Editing a minibinder against a bacterial DUF1007 family protein

The target is a bacterial DUF1007 family protein.

Target sequence: MGKGWRRLVACVLLTFSVEASHAHPHVWVTMKCQIIFGADGSIVGVRHAWSFDEMSSAYITLGTGNGQKGIFSPEKLASLAEAQVASLKSSDYFTSATVNGIKQQFEPSADYRLESVAGVLTLHFTLPFRSPLTGQTLELEIYDPSYFVDISFAKQEPVELVNPPTRCKFAITPQTWTQVANKIAVTCP

Starting binder sequence: DILELNQKIIEAIENGGSEEEIQKLIKELKEEVKEEYGLEDDETDEYVERMIAVGLYFYKMYNQ

Computed backbone of the complex, before any changes:
Amino acid sequence: MGKGWRRLVACVLLTFSVEASHAHPHVWVTMKCQIIFGADGSIVGVRHAWSFDEMSSAYITLGTGNGQKGIFSPEKLASLAEAQVASLKSSDYFTSATVNGIKQQFEPSADYRLESVAGVLTLHFTLPFRSPLTGQTLELEIYDPSYFVDISFAKQEPVELVNPPTRCKFAITPQTWTQVANKIAVTCP
Amino acid sequence: DILELNQKIIEAIENGGSEEEIQKLIKELKEEVKEEYGLEDDETDEYVERMIAVGLYFYKMYNQ
């Protein structure tokens, strides 16, 4: 069997190991999230603000200008935002909502825009609930199950309650190696 | 430049370009990335793989 056979086996094992090492994120998103309440105290929607890492931001703007110093026409930014939101629809916008363990449905996002600040792109979009939520507890999970996109909470003011009833509060549980998803829990007594 | 080379690679992959053309463009991109960022060979390979993956992700998004 000689030493040649052992080298051949080692090459096959290294090929397998290389494939396993490619399971990590490629796109990084920093998230801010608003929970939107209606006048009757129900939750009517969620508004995301997703800021893309530098490489992702540069590629998104490819063909719209000279990278960070390029001129971004309002029409081009709008078309890019529309394409992003349309693509995210098939993955439920990486967002799942439950009330007392019962999954809630979103309507398609229609209020979206793309903002460019110092070469960083931020996608703003609203997810209206199909029916306003009237439960005492909402749980949001925000993550990409494939881990191609890594979503993390912004360091400053990652969650805001907009027009909440008195005594609503929220708690955040970040995604970690032991926590599958970023969670936002909203409780209104 | 690096972004222009990556775009050529993505377009070749998505539009049925020859494997030979794609590999030549990838080699050129690796040399430019290595020079631009001063990376070791393994780091360059990983960086370029990320560039291509990110490029494909957004290309498919905008060409559906």

All structures and binding effects described here are predicted by computation, and none has been measured in a laboratory.

Trial 1 is D1S. Binder Asp1 sits in a loop at the start of the chain and has no lasting contact with the target. Assuming the binder acquires D1S, the complex is predicted to be about as stable as before. Ser1 also stays free of the target, which probably explains why removing the charge matters little. The starting design remains the current lead.

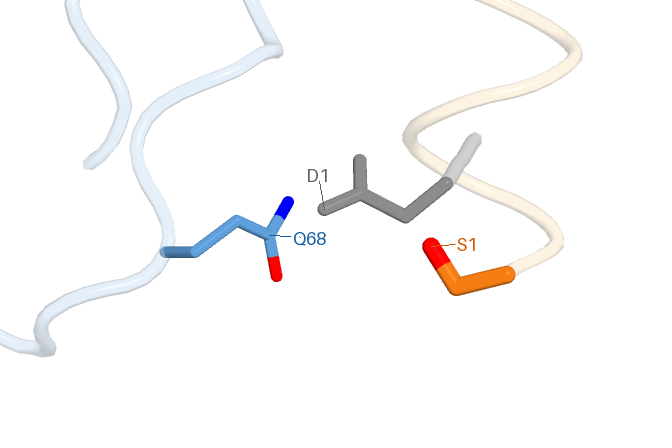
D1S, with the old side chain in gray, the new one in orange and target Gln68 in blue. Only one of the repeated predictions is pictured each time, with dashes for its possible hydrogen bonds; only those that persist from model to model count as bonds in the text.

Trial 2 is R50E/A53I, both in binder helix 3. Arg50 forms a salt bridge with target Asp53, hydrogen-bonds to the backbone of target His26 and lies against target His26, Trp28 and Met55. Ala53 touches target His26 and Phe148. Against the target, the R50E/A53I form is predicted to perform worse than the current lead. The binder shifts, and Glu50 hydrogen-bonds to target His26 and keeps Met55 but loses Asp53 and Trp28. Ile53 adds target Phe16. In this setting the extra nonpolar contact apparently does not make up for the arginine, and the pair is dropped.

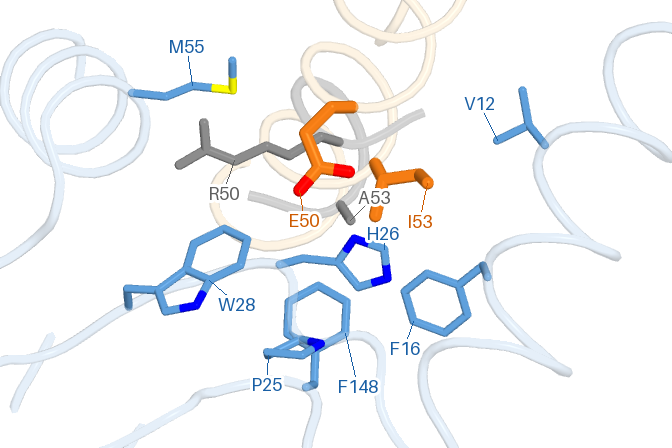
R50E/A53I, shown with target Phe16, His26, Trp28, Met55 and Phe148.

Trial 3 is L3Y/E4D/Y62F. In binder helix 1, Leu3 only grazes target Ala58 and Leu62, and Glu4 has no regular partner on the target. In helix 3, Tyr62 rests on target Ile60, Leu80, Ala83 and Gln84. For L3Y/E4D/Y62F, predicted binding to the target is higher. The binder repositions, Tyr3 settles against target Ala58 and Leu62, Asp4 stays out of contact, and Phe62 keeps the neighbors of the tyrosine it replaces. A larger side chain at position 3 may fill a gap, and a ring without a hydroxyl may suit the mostly nonpolar patch around position 62, but no edit can be credited alone. All three are carried forward in the current lead.

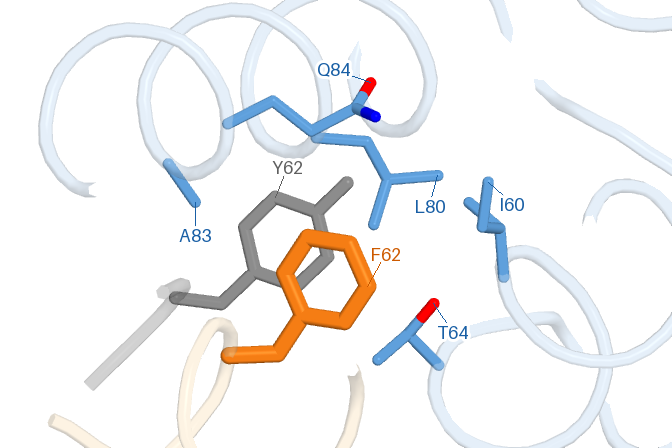
Y62F, shown with target Ile60, Thr64, Leu80, Ala83 and Gln84.

Trial 4 is M61I. Binder Met61, late in helix 3, touches target Gln84 and Ser87. In silico, the M61I variant's affinity is on par with that of the current lead. Ile61 keeps both contacts and adds target Ala83, while binder Val54 picks up target Ser56. The site seems to accept either nonpolar side chain, and the added contacts bring no clear benefit. Met61 stays.

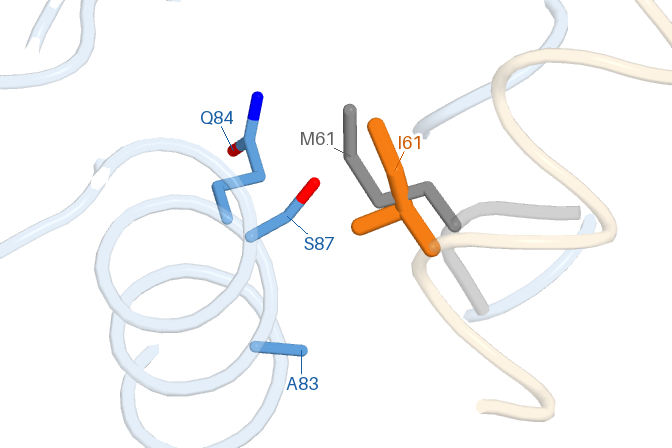
M61I, shown with target Ala83, Gln84 and Ser87.

Trial 5 is R50E/F62W. Binder Arg50 pairs with target Asp53 and contacts target His26, Trp28 and Met55, while binder Phe62 sits on target Ile60, Leu80, Ala83 and Gln84. Assuming the binder acquires R50E/F62W, the complex is expected to be far less stable. No reliable bound arrangement emerges, so there are no new contacts to read. The charge reversal, the bulkier ring or both could be responsible, and neither edit is kept.

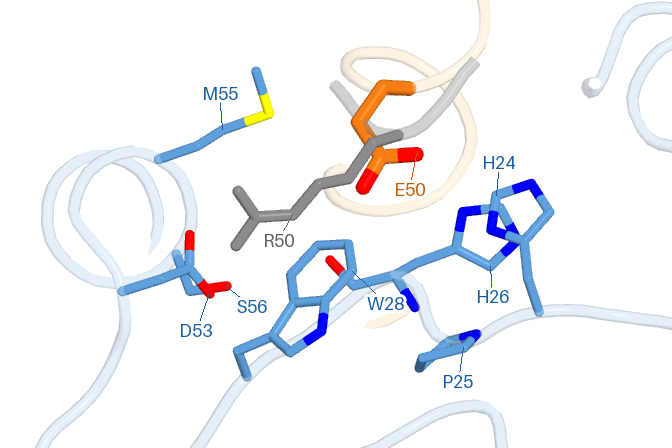
The R50E edit of this pair, shown with target His26, Trp28, Asp53 and Met55.

Trial 6 is R50E alone, replacing the same arginine that bridges to target Asp53 and bonds to the target His26 backbone. Against the target, the R50E form is predicted to perform far worse than the current lead. Glu50 still reaches target His26 and Met55, but the salt bridge and the Trp28 contact are gone. As the binder moves, its Glu49 loses a hydrogen bond to target His26 and its Ala53 leaves target Phe148. An acid near target Asp53 plausibly unsettles this version of the interface, and the edit is discarded. Since R50E is so costly by itself here, trial 5 says little about Trp62.

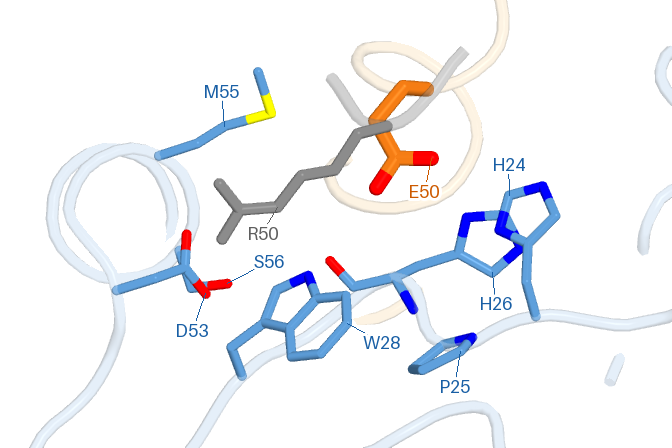
R50E, shown with target His24, Pro25, His26, Trp28, Asp53, Met55 and Ser56.

Trial 7 is F58V. Binder Phe58, in helix 3, nestles among target Val27, Ser56, Tyr59 and Ile60. For F58V, computed binding to the target is much lower. Val58 reaches only target Tyr59 and Ile60, the binder shifts, and its Phe62 loses target Ile60 and Gln84. Valine is probably too short to fill the space that the ring occupies, and the disturbance appears to spread to the next helical turn. Phe58 is retained.

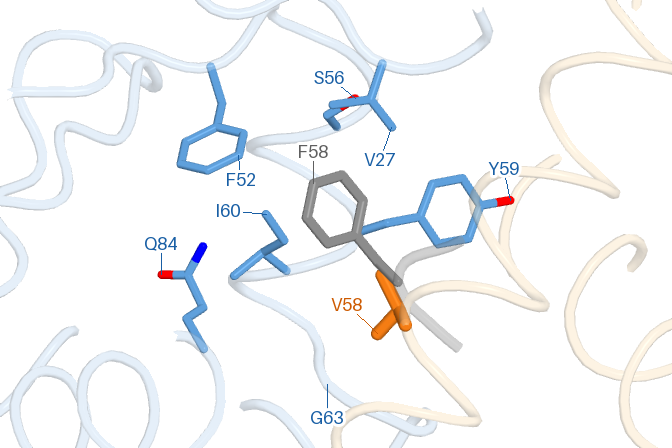
F58V, shown with target Val27, Phe52, Ser56, Tyr59 and Ile60.

Trial 8 is G16L/S18W/I52M. Binder Gly16 and Ser18 lie in a loop and Ile52 in helix 3, and none is in regular contact with the target. In silico, the G16L/S18W/I52M variant's affinity declines relative to the current lead. The new side chains find no lasting partners either. The binder sits differently, with its Met51 gaining a backbone hydrogen bond to target Tyr59 and its Tyr3 losing target Leu62. The contacts do not clearly explain the decline, though an effect on the binder's own shape is possible. The edits are dropped.

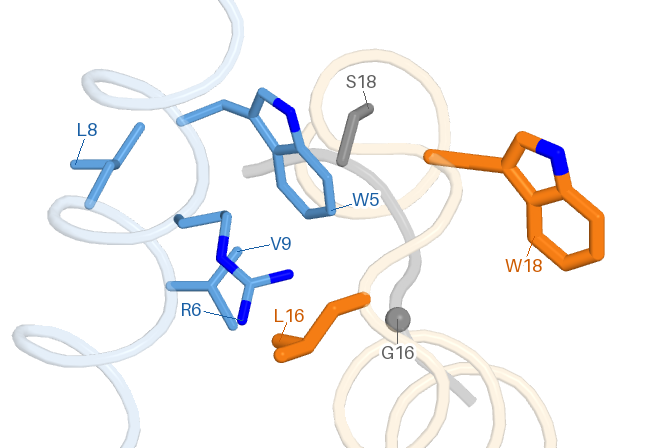
G16L/S18W, shown with target Trp5, Arg6, Leu8 and Val9.

Trial 9 is E49V. Binder Glu49, in helix 3, hydrogen-bonds to target His26. Assuming the binder acquires E49V, the modelled complex is about as stable as before. Val49 touches target Phe16 instead. In the shifted arrangement, binder Gly17 gains a backbone hydrogen bond to target Arg7 and binder Tyr3 loses target Leu62. The gains and losses may cancel, or the original hydrogen bond may contribute little. The current lead is unchanged.

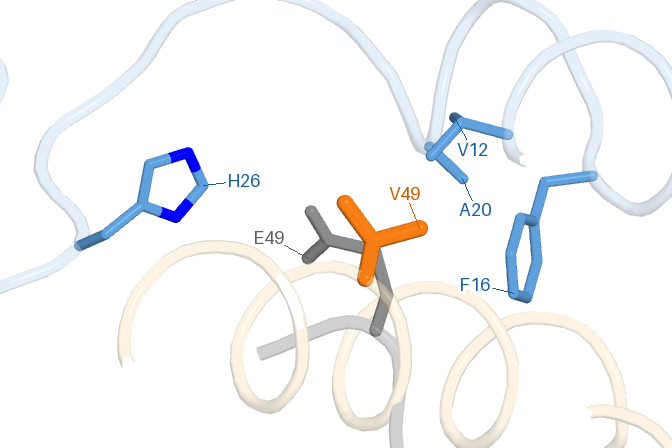
E49V, shown with target Val12, Phe16, Ala20 and His26.

Trial 10 is N6G. Binder Asn6, in helix 1, only brushes target Tyr59. Against the target, the N6G form is predicted to perform better than the current lead. Gly6 makes similarly faint contact, and the changes appear elsewhere. Binder Tyr3 gains target Met55 while losing Leu62, binder Met51 gains a backbone hydrogen bond to target Tyr59, and binder Val54 meets target Ser56. Glycine usually costs a helix some stability, but removing the side chain may let its neighbors settle around target Tyr59. The hydrogen bond is unlikely to be the whole reason, since it also appears in trials 6 and 8. N6G joins the current lead.

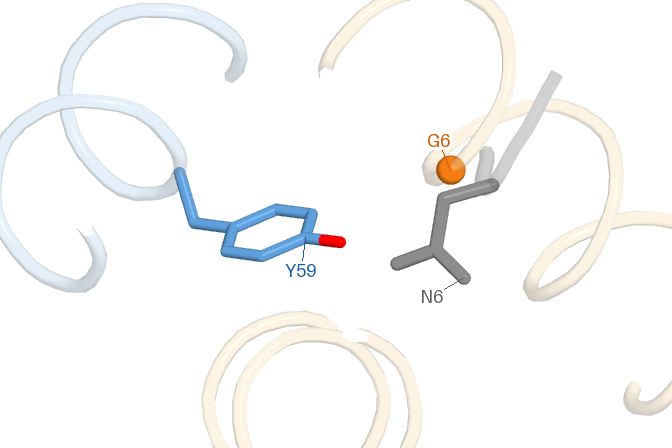
N6G, shown with target Tyr59.

Trial 11 is R50T. In the current lead, binder Arg50 bridges to target Asp53, bonds to the target His26 backbone and lies against target His26 and Met55. For R50T, predicted binding to the target is lower. Thr50 keeps only target Met55, while binder Ala53 loses target His26 and binder Val54 loses target Ser56. Threonine seems too short to reach either of the arginine's polar partners, and it is not adopted.

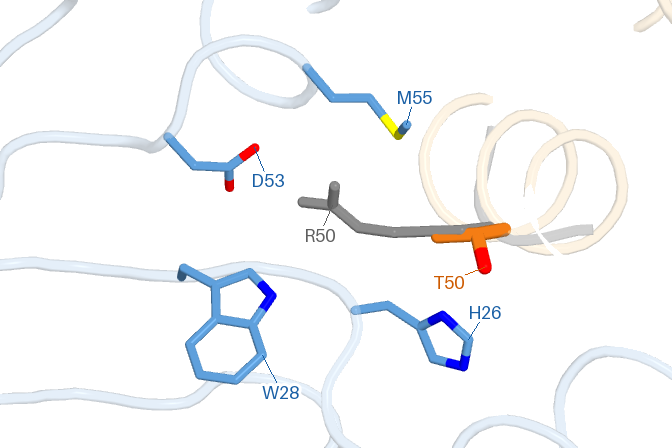
R50T, shown with target His26, Trp28, Asp53 and Met55.

Trial 12 is M51R/M61R, both in helix 3. Binder Met51 rests on target Met55 and has the backbone hydrogen bond to target Tyr59, and binder Met61 touches target Gln84 and Ser87. In silico, the M51R/M61R variant's affinity falls far below that of the current lead. The binder cannot be placed on the target with confidence. Putting a charge against nonpolar target Met55 is a plausible cost, but the effects of the two arginines cannot be separated. Both methionines stay.

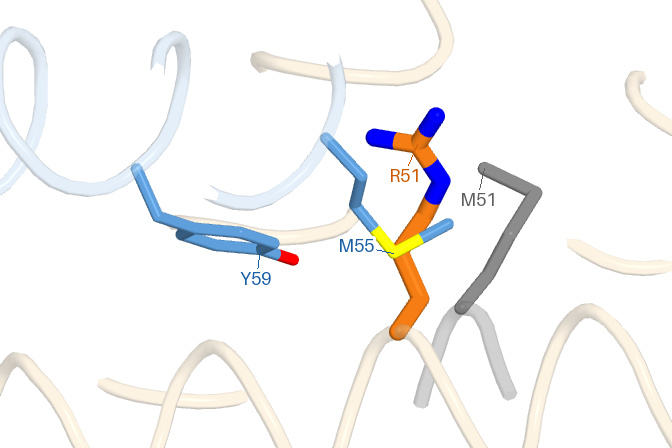
M51R, shown with target Met55 and Tyr59.

Trial 13 is I13L/E49M/L56A. Binder Ile13 in helix 1 and Leu56 in helix 3 have no persistent target contacts, and Glu49 now only skims target His26. Assuming the binder acquires I13L/E49M/L56A, the complex is predicted to be roughly as stable as before. Leu13 grazes target Val9, Met49 lies against target Phe16 and Ser17, and Ala56 stays clear. As in trial 9, a nonpolar contact with target Phe16 seems to add little. None of the edits is carried forward.

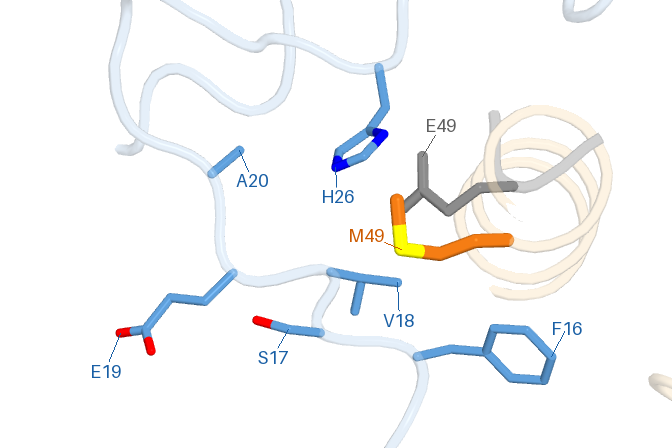
E49M, shown with target Phe16, Ser17 and His26.

Trial 14 is R50E/A53I, now on a binder carrying L3Y/E4D/N6G/Y62F. Binder Arg50 holds its salt bridge to target Asp53 and its contacts with target His26 and Met55, and binder Ala53 touches target His26 and Phe148. Against the target, the R50E/A53I form is predicted to perform better than the current lead. The binder shifts, Glu50 hydrogen-bonds to target His26 and touches Met55, and Ile53 lies against target His26 and Phe148. The salt bridge is lost, binder Val54 gives up target Val27 and Ser56, and binder Phe58 gives up target Phe52. Both edits enter the current lead.

The same pair is unfavorable in trial 2, so its effect evidently depends on the edits accepted since, although the contacts do not show how. Isoleucine may preserve the hold on target Phe148 that alanine loses in trial 6, but it keeps that contact in trial 2 as well. Neither edit is isolated on this background.

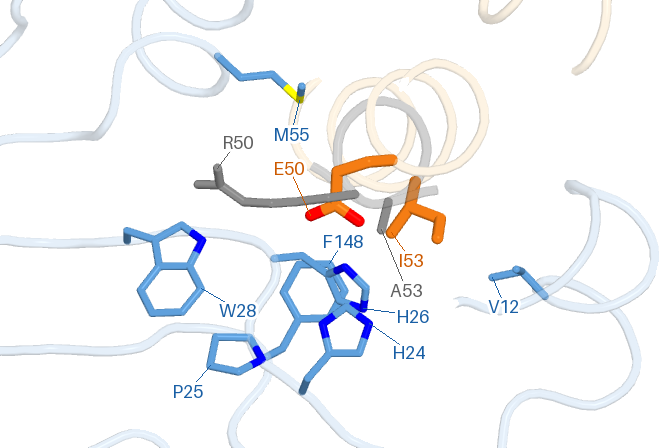
R50E/A53I, shown with target Pro25, His26, Trp28, Met55 and Phe148.

Trial 15 is M51Q/F58L/K60R, all in helix 3. Binder Met51 engages target Met55 and Tyr59, binder Phe58 contacts target Val27, Ser56, Tyr59 and Ile60, and binder Lys60 has no regular target partner. For M51Q/F58L/K60R, modelled binding to the target is much lower. Gln51 touches target Met55 and Tyr59 and hydrogen-bonds to the latter, Leu58 misses target Val27, and Arg60 stays free. The binder moves, and its Val54 loses target Tyr59. Losing the ring at position 58 is a likely contributor, given trial 7, though a more polar residue at position 51 may also cost something. The edits are discarded.

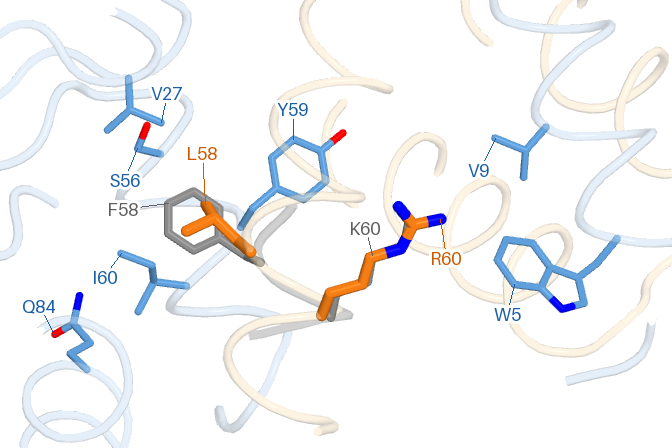
F58L/K60R, shown with target Trp5, Val9, Val27, Ser56, Tyr59 and Ile60.

Trial 16 is E46R/E50D/M61R, again in helix 3. Binder Glu46 has no lasting target contact, Glu50 hydrogen-bonds to target His26 and touches target Met55, and Met61 lies against target Gln84 and Ser87. In silico, the E46R/E50D/M61R variant's affinity declines relative to the current lead. Arg46 stays out of contact, and Asp50 keeps only target Met55. Arg61 touches target Ser87 and bonds to its backbone, but both it and binder Phe62 lose target Gln84. Aspartate, like threonine, appears too short to reach target His26, although the arginines may share the blame. The current lead stands.

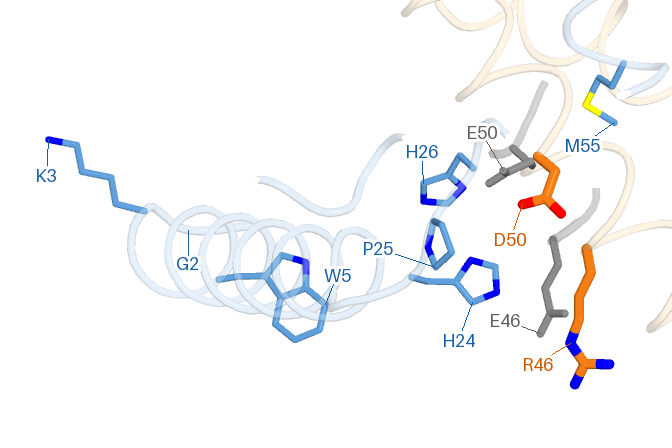
E46R/E50D, shown with target Lys3, Trp5, His24, His26 and Met55.

The best design overall comes from trial 14 and carries L3Y/E4D/N6G/R50E/A53I/Y62F. It is predicted to bind far better than the starting design, and its interface is modelled with confidence.

Final binder sequence: DIYDLGQKIIEAIENGGSEEEIQKLIKELKEEVKEEYGLEDDETDEYVEEMIIVGLYFYKMFNQ

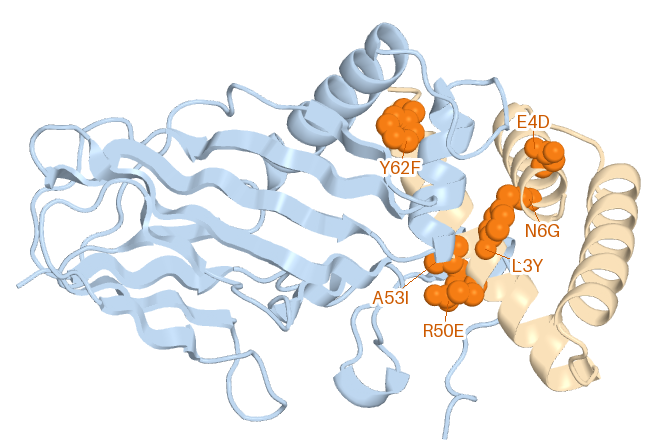
The whole final complex, with the target in pale blue, the binder in pale orange and the side chains that differ from the start as orange spheres.

The predictions favor a binder that presents a largely nonpolar face of helix 3 to this target. Phenylalanine is preferred at binder position 58, where it spans target Val27, Ser56, Tyr59 and Ile60. Binder Phe62 covers target Ile60, Gly63, Leu80, Ala83 and Gln84, and either methionine or isoleucine serves at position 61. Binder Tyr47, Met51 and Val54 gather around target Met55, and binder Tyr57 meets target Val27 and Phe148, though positions 47, 54 and 57 are never varied. On helix 1, the favored combination is an aromatic residue at position 3, against target Met55, Ala58 and Tyr59, with glycine at position 6.

At binder position 50, the predictions favor a polar side chain long enough to hydrogen-bond to target His26. That can be arginine, which also pairs with target Asp53, or glutamate, which comes out ahead only alongside Ile53 and the other accepted edits. They argue against short side chains at position 50, smaller aliphatic residues at position 58, and the tested combinations that put polar or charged residues at positions 51 and 61. Edits away from the interface and added contacts with target Phe16 bring no predicted gain in their own right.